Shaping a nanobody against the protease Prp

A histidine on an exposed strand stands out in an otherwise largely acidic patch of the ribosomal processing cysteine protease Prp from Eubacteriales. This strand, a neighbouring helix and nearby loops form the site for the nanobody examined here. All structures, and all gains, losses and ties in binding, are computed rather than measured.

Target sequence: MIKVTIYKKANSDTMGFYVSGHAGYADSGSDIVCSAVSALAITVVNSVERFCEEAFHVDSNQKNGDMKFLFDEQPGHDALLIMGVFETGITDISESYSDFVCITFKEV

Starting nanobody: EVQLVESGGGLVKPGGSLRLSCAASGFISSISQMAWFRQAPGKEREFVSAINKKGSISYADSVKGRFTISRDNAKNSLYLQMNSLRAEDTAVYYCAANARDSNFIINRYWGQGTLVTVSS

Backbone model:
């Protein structure tokens, strides 16, 4: 089971995410889902870095595949739009592969 | 991989100044942003200031007007000029950098920290 936590402020702004459950786990169905989630998460982080100005940090563990992304400061419009792309993509994956992905929201 | 080494910490009286330095080495061409954080005893590590590759700068509200961040890309060094220091500025100051690891995934790298004490 891939677990995705989306970190939200009280005003609904998305401050980041935590993806876990990649750690050496390899079912034939979950290999496809792990790849989709990883590609989405990596692309979103790279897009924030490339197109946005806000400071952020990423904690990534190559041995288990976990990734945590958090803004260090309040994200602006473009950063929040990219986070909306993450939420759209992860929601679509979760709906298509509901036995393999669980999404949780956490207020920060 | 990126390695960060801070220097310039020390003891200073309230109202004084210090300049922190951070030297980056390793895979420095992948660095996209650098930042200063600080951690006071019994508190969480907090954001102080950041500068990105494009030269965009941000500061925490508590340090605006007193602290100045700068980056020398030729020397791969980050600086923090701290003026008008207060007792509340006492903390371990950490240099941080976002850079790509060997798999080209962005990660955050931290220095070991340098202690700043503001005391009479």
């Amino acid at each position: 089971m891939i677990k995705v936590t989306i970190y939200k402020k009280a005003n609904s702004d998305t401050m980041g995410f935590y993806v876990s459950g990649h750690a050496g786990y390899a079912d034939s169905g979950s290999d496809i889902v792990c790849s989709a989630v990883s590609a989405l998460a990596i692309t979103v982080v790279n897009s924030v870095e490339r197109f946005c100005e806000e400071a952020f940090h990423v904690d990534s563990n190559q041995k288990n595949g976990d990734m945590k992304f958090l803004f260090d400061e309040q994200p602006g419009h473009d950063a929040l739009l990219i986070m909306g792309v993450f939420e759209t993509g992860i929601t679509d994956i979760s709906e298509s592969y509901s036995d393999f992905v669980c999404i949780t929201f956490k207020e920060v | 991989e990126v390695q960060l080494v801070e220097s310039g910490g020390g003891l200073v009286k309230p109202g004084g100044s210090l300049r922190l330095s951070c030297a980056a080495s390793g895979f420095i061409s992948s660095i996209s942003q650098m930042a200063w954080f600080r951690q006071a005893p019994g508190k969480e590590r907090e954001f102080v200031s950041a500068i990105n590759k494009k030269g965009s700068i941000s500061y925490a509200d508590s340090v605006k007007g007193r602290f100045t961040i700068s980056r020398d890309n030729a020397k791969n060094s980050l600086y923090l000029q701290m003026n008008s220091l207060r007792a509340e500025d006492t903390a371990v100051y950490y240099c941080a950098a976002n850079a790509r690891d060997s798999n080209f995934i962005i990660n955050r790298y931290w220095g070991q920290g340098t202690l700043v004490t503001v005391s009479s």

Residues are numbered sequentially along each chain, not by an antibody scheme. In the starting model, the binder's CDR3 loop lies against the target strand, F56 to S60, and reaches V45, N46 and E49 on the helix. CDR1 meets target E49, A55 and F56, CDR2 faces target E53 and E73, and framework residues rest on target A55 and D72. Each trial mutates the running best, which at first is the starting nanobody.

Trial 1. Binding-wise, the N103D variant is predicted to be greatly impaired. Binder N103, in CDR3, only grazes target Q62, and with aspartate there the nanobody cannot be placed reliably. An extra negative charge may be unwelcome near an acidic surface, but so slight a contact does not explain so large a loss. The mutation is dropped.

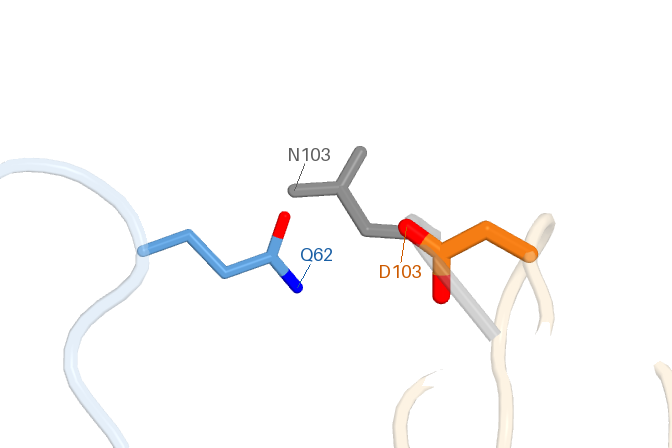
N103D beside target Q62, with the old side chain in gray, the new one in orange and the target in blue. Throughout, dashed lines are the polar contacts of just the one model drawn; the description keeps to bonds found in a majority of the models.

Trial 2. After R108M, the binder is expected to hold on to the target about as tightly as the running best does. In CDR3, R108 lies against target H57, hydrogen-bonds to the F56 backbone, pairs backbone to backbone with V58 and forms a salt bridge with D72. Methionine keeps only the H57 and V58 contacts, while binder F37 gains contact with target H57, and binder F104 and I106 with target N46. These additions may offset the lost polar bonds. Arginine stays.

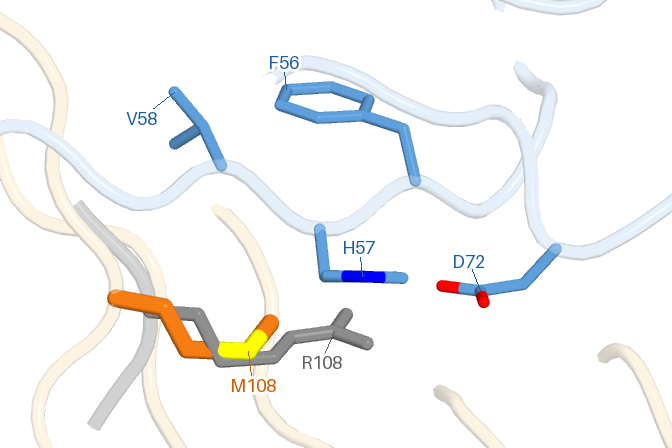
R108M with target F56, H57, V58 and D72.

Trial 3. The computed effect of R108I on binding, judged against the running best, is a large reduction. Arginine's contacts along the target strand give way to a complex too uncertain to interpret. Isoleucine is shorter than methionine and branches next to the backbone, so shape may matter more here than hydrophobicity. The mutation is discarded.

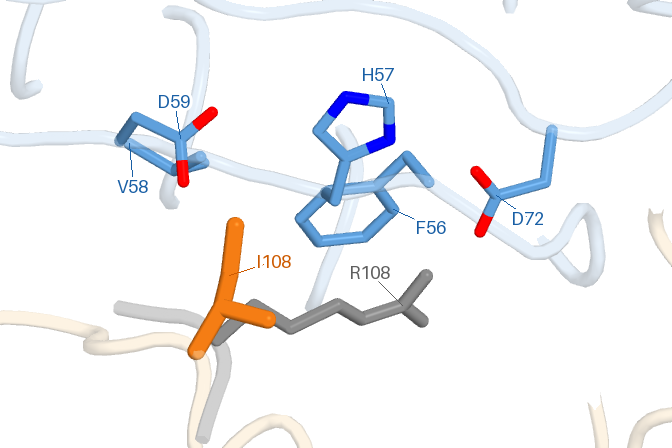
R108I, laid onto the earlier design's pose, with target F56 to D59 and D72.

Trial 4. Predicted binding after S56L, N98R and R100L together is much weaker. Beforehand, S56 in CDR2 touches target E53, while in CDR3 N98 hydrogen-bonds to the target F56 backbone and R100 engages target N46 and E49. The variant has no dependable binding geometry. Disrupting those polar bonds is a plausible cause, but no single mutation can be blamed, and none is kept.

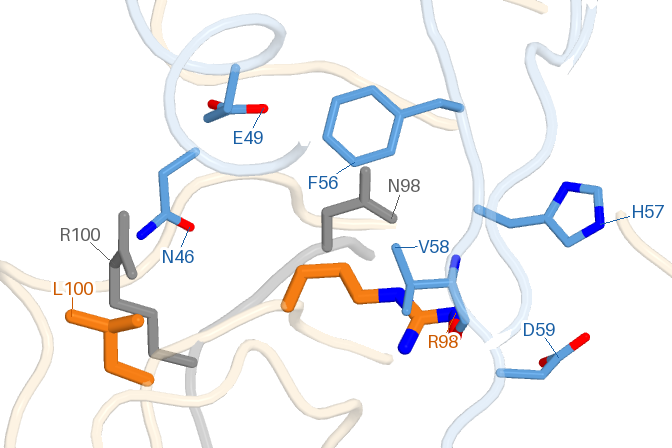
N98R and R100L with target N46, E49 and F56 to D59.

Trial 5. In modelled binding, the N107R variant is impaired. N107, in CDR3, sits against target S60 and hydrogen-bonds to its backbone, whereas the arginine variant has no trustworthy placement. A compact amide probably fits beside the strand better than a long cation, even on an acidic target. Asparagine is retained.

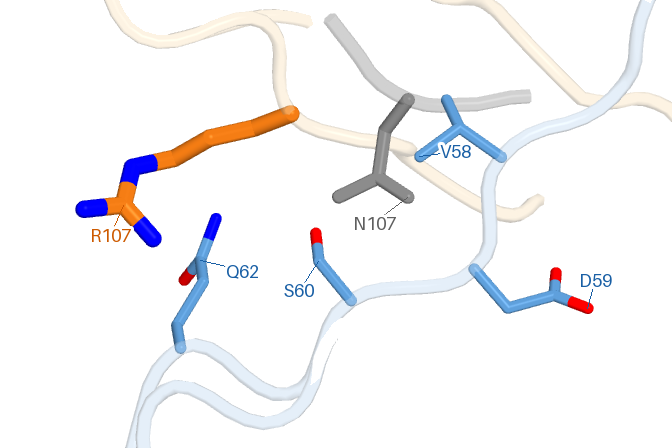
N107R with target V58, D59, S60 and Q62.

Trial 6. After N52H, R100H and N107A, the binder is predicted to hold the target far more loosely than the running best does. The original side chains, in CDR2 and CDR3, hydrogen-bond to target E53, N46 and S60 respectively, and R100 also pairs with target E49. The new contacts are uncertain. Alanine has no hydrogen-bonding side chain, and histidine lacks arginine's reach and dependable charge, but their effects cannot be separated. All are set aside.

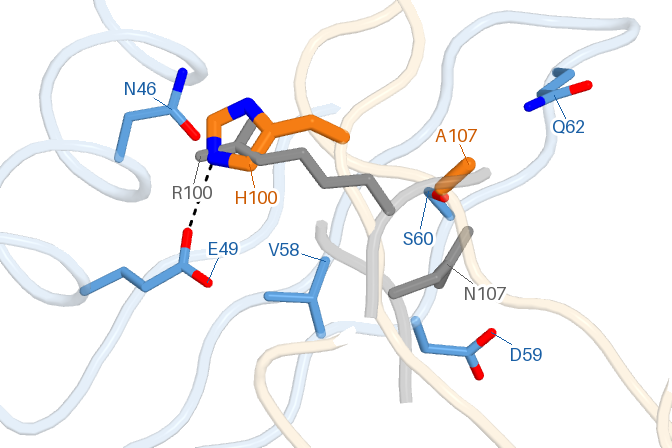
R100H and N107A with target N46, E49, V58 to S60 and Q62.

Trial 7. The expected effect of R108Y on binding is a large reduction. The variant settles into no clear position, so the fate of arginine's contacts with the target strand and D72 is unknown. A rigid ring, like a branched chain, may fit poorly where flexible methionine is tolerated. The running best is unchanged.

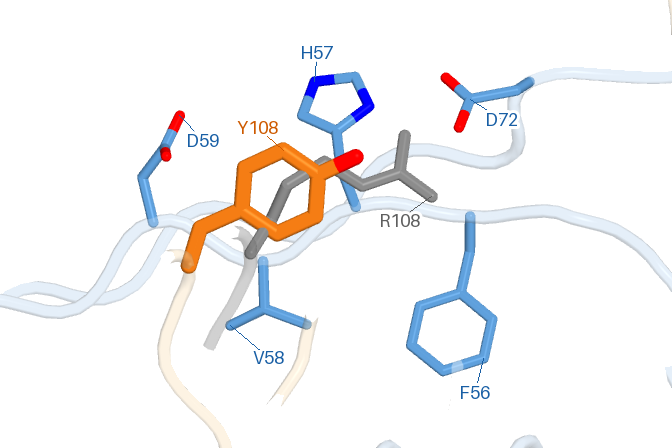
R108Y with target F56 to D59 and D72.

Trial 8. Binding after K54R is predicted to be stronger. Binder K54, in CDR2, forms a salt bridge with target E53. Arginine preserves it and adds hydrogen bonds to the backbone of target E49, R50 and C52, where the helix runs into a loop. Carbonyl oxygens at a helix end often lack partners, and the broad guanidinium group seems well suited to them. K54R is carried forward.

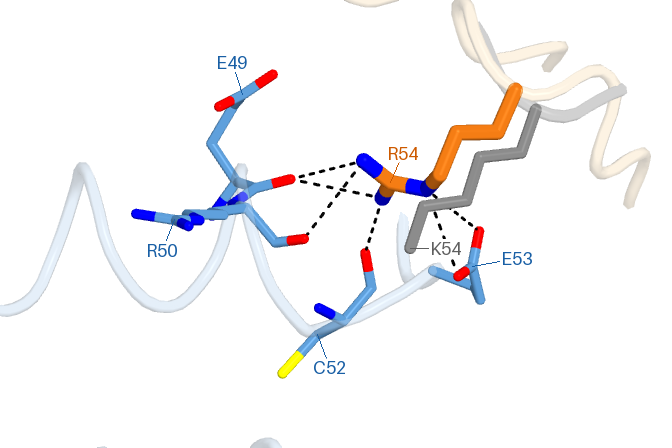
K54R with target E49, R50, C52 and E53.

Trial 9. Binding-wise, the R108K variant is computed to be impaired. Lysine maintains the contacts with target H57 and V58 but loses those with the F56 backbone and D72. Binder F37 also leaves target D72, although contacts are gained at target N46, E49 and E53. Positive charge alone apparently cannot replace arginine. Why lysine costs more than methionine is unclear from their matching direct contacts. R108 remains.

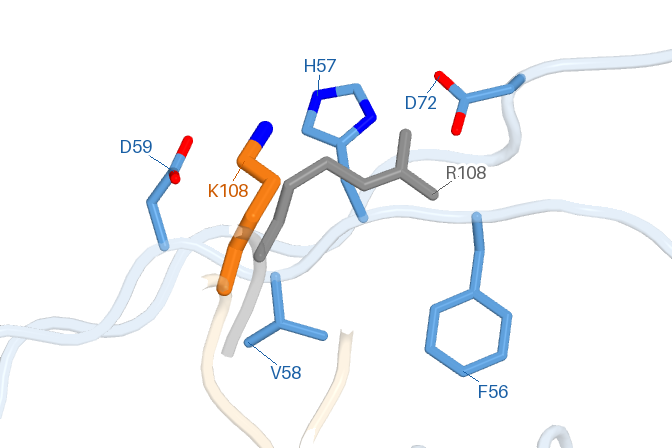
R108K with target F56 to D59 and D72.

Trial 10. After I106N, the modelled hold on the target is much looser than that of the running best. I106, in CDR3, nestles against target V45 and E49, and asparagine trades this packing for a hydrogen bond to E49. Binder S32 also gains a hydrogen bond to that glutamate, while binder K53 loses its salt bridge to it. The new bonds seem a poor exchange for nonpolar contact with the helix, and the mutation is dropped.

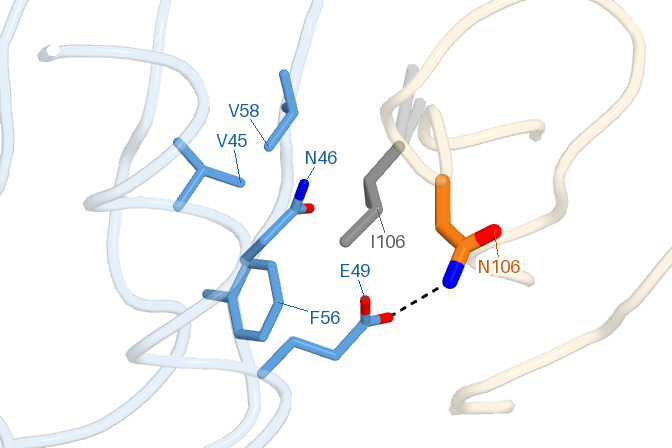
I106N with target V45, N46, E49, F56 and V58.

Trial 11. Judged against the running best, the predicted effect of S56H on binding is an improvement. Serine and histidine at this CDR2 position both lie against target E53, so the contacts offer no clear explanation. The larger ring may cover more of the glutamate without repelling it. S56H joins the running best.

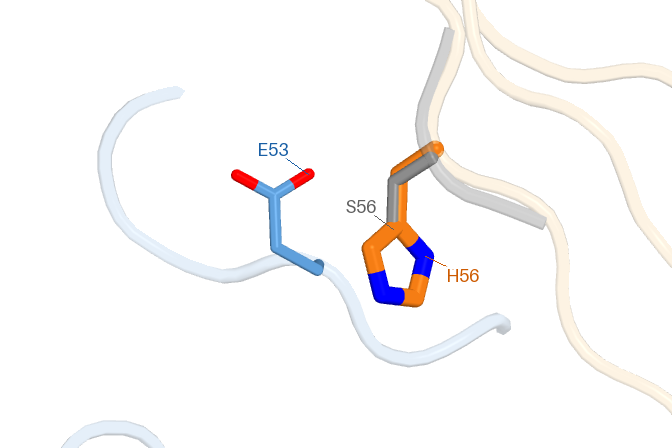
S56H beside target E53.

Trial 12. Computed binding after H56D is much weaker. Aspartate still touches target E53, but now brings a negative charge close to it. Binder N52 loses its hydrogen bond to that glutamate and binder R54 its salt bridge, which suggests that repulsion unsettles the surrounding CDR2 contacts. New bonds to target R50 and Q62 do not appear to compensate, and histidine stays.

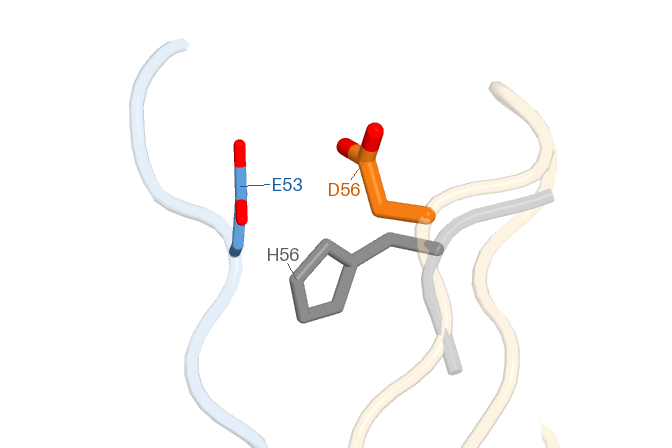
H56D beside target E53.

Trial 13. In predicted binding, the variant combining K53Y, N103D and I106L is improved. In CDR2, position 53 gives up a salt bridge with target E49, and the tyrosine only brushes E49 and R50. In CDR3, position 103 remains at the fringe of target Q62, while position 106 shifts from target V45, E49 and F56 to F56 and V58. Binder S32 and R100 gain bonds to target E49, and binder R54 to the target R50 backbone. Leucine may suit the strand's nonpolar side chains, but the credit cannot be assigned. All three mutations are carried forward, including N103D, whose poor showing alone suggests that its effect depends on context.

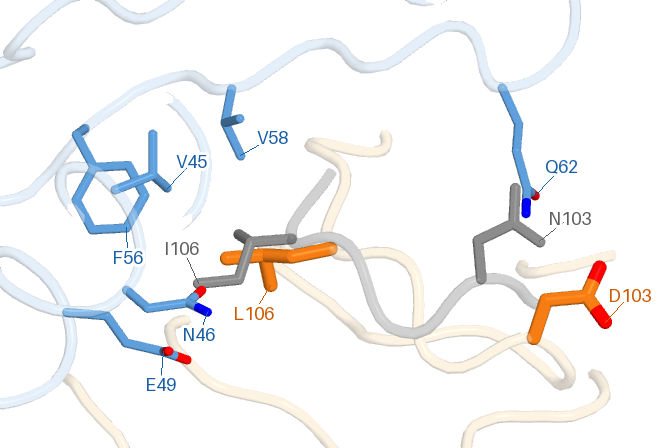
I106L and N103D with target V45, N46, E49, F56, V58 and Q62.

Trial 14. After S32K, the binder is expected to grip the target more loosely than the running best does. S32, in CDR1, both touches and hydrogen-bonds to target E49. Lysine stays in contact but loses the bond and forms no salt bridge, despite its opposite charge. CDR3 gains contacts with target I42 and N46, yet the short hydroxyl seems the better match for this spacing. Serine is kept.

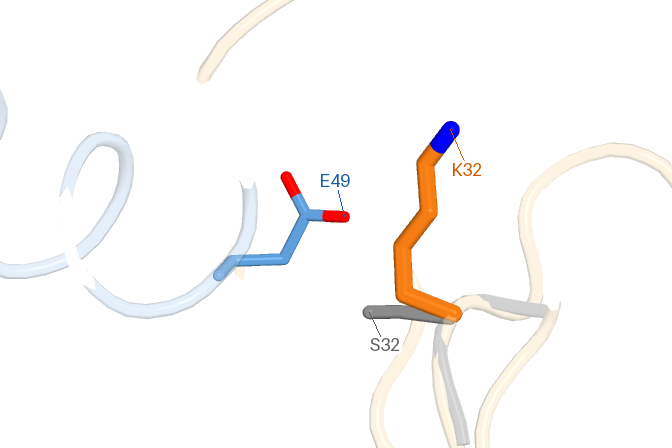
S32K beside target E49.

Trial 15. The modelled effect of S58R on binding is a large reduction. At this CDR2 position, a hydrogen bond to target E73 becomes a salt bridge with added packing. However, binder F47 loses contact with E73, and target E53 loses its hydrogen bond from binder N52 and its salt bridge with binder R54, though it gains a bond from binder H56. The bulky arginine probably disturbs more than it contributes, and it is rejected.

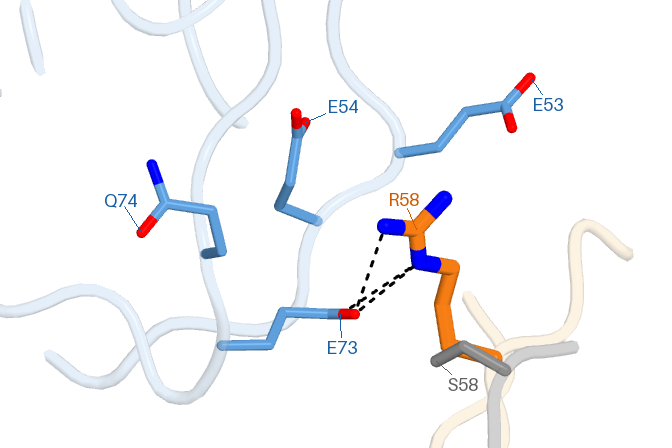
S58R with target E53, E54, E73 and Q74.

Trial 16. Binding after I105Y, N107S and R108Y, all in CDR3, is predicted to be far weaker. Position 105 moves from target Q62 to I42, and S107 hydrogen-bonds to target S60 without asparagine's packing. Y108 retains the contacts with target H57 and V58 but forfeits those with F56 and D72. R108Y is the natural suspect after trial 7, although the others may contribute. None is adopted.

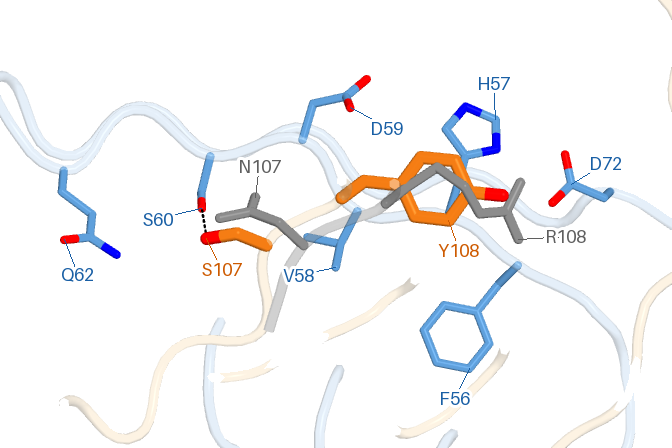
R108Y and N107S with target F56 to S60, Q62 and D72.

Trial 17. Binding-wise, the R54Y variant is computed to be severely impaired. Tyrosine merely leans on target R50, giving up arginine's backbone bonds at the helix end and its salt bridge with target E53. Binder N52 also loses its bond to E53. Together with trial 8, this suggests that the position benefits from both positive charge and a spread of hydrogen-bond donors. Arginine stays.

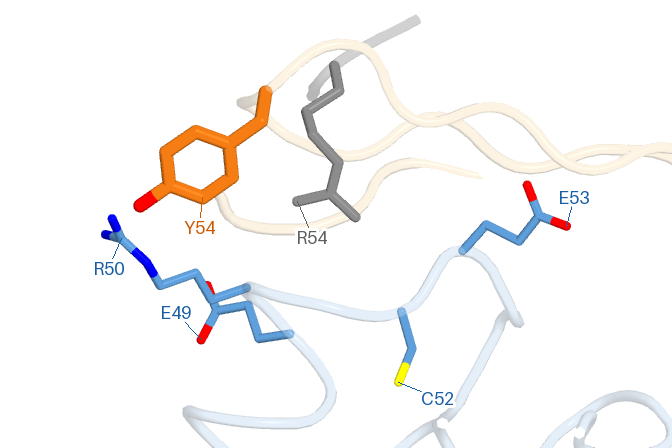
R54Y with target E49, R50, C52 and E53.

Trial 18. After I105Q, L106W and R108L, the predicted hold on the target is far looser than that of the running best. The original CDR3 residues contact target Q62, F56 to H57 and V58, and D72, but the variant yields no credible arrangement. Tryptophan may be too large for its space, and leucine lacks arginine's length and polar tip, though neither effect is isolated. The mutations are discarded.

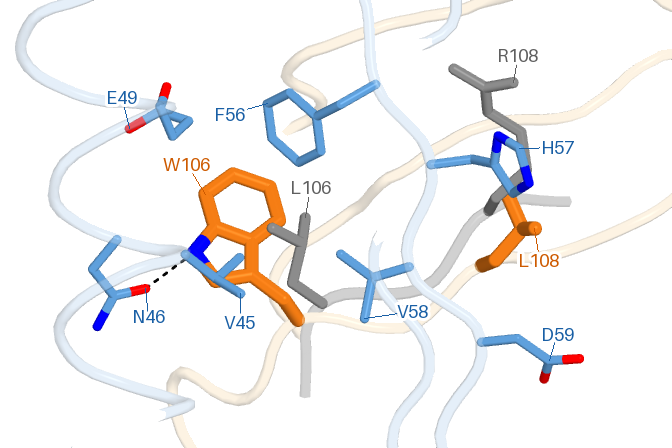
L106W and R108L with target V45, N46, E49 and F56 to D59.

The best design overall carries K53Y, K54R, S56H, N103D and I106L. It is predicted to bind far better than the starting nanobody, and its interface is modelled with confidence.

Final sequence: EVQLVESGGGLVKPGGSLRLSCAASGFISSISQMAWFRQAPGKEREFVSAINYRGHISYADSVKGRFTISRDNAKNSLYLQMNSLRAEDTAVYYCAANARDSDFILNRYWGQGTLVTVSS

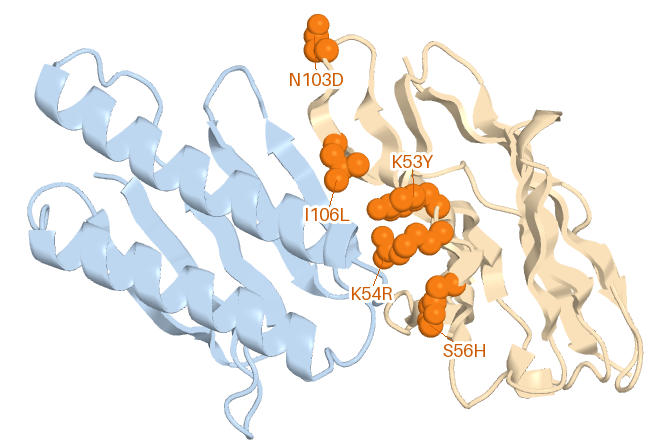
The final complex, with the target in pale blue, the binder in pale orange and the side chains that differ from the start as orange spheres.

Along the target strand, the predictions favor a CDR3 that combines backbone hydrogen bonds with close packing. Binder position 108 suits arginine, which lies on target H57 and reaches D72. Methionine is tolerated, but lysine fares worse, and isoleucine and tyrosine much worse. Position 107 favors asparagine beside target S60, and position 106 a medium-sized aliphatic residue against the nonpolar patch of target V45, F56 and V58. Binder N98 and R100 appear worth keeping, although they are mutated only in combinations.

Around target E53, the predictions favor arginine at binder position 54 to bond with the helix end, and histidine rather than an acidic residue at position 56, with binder N52 free to make its hydrogen bond. Small serines suit binder positions 32 and 58, facing target E49 and E73. The models discourage adding long cations simply because the site is acidic: a positive side chain appears to help only where it fits and leaves its neighbours' bonds intact.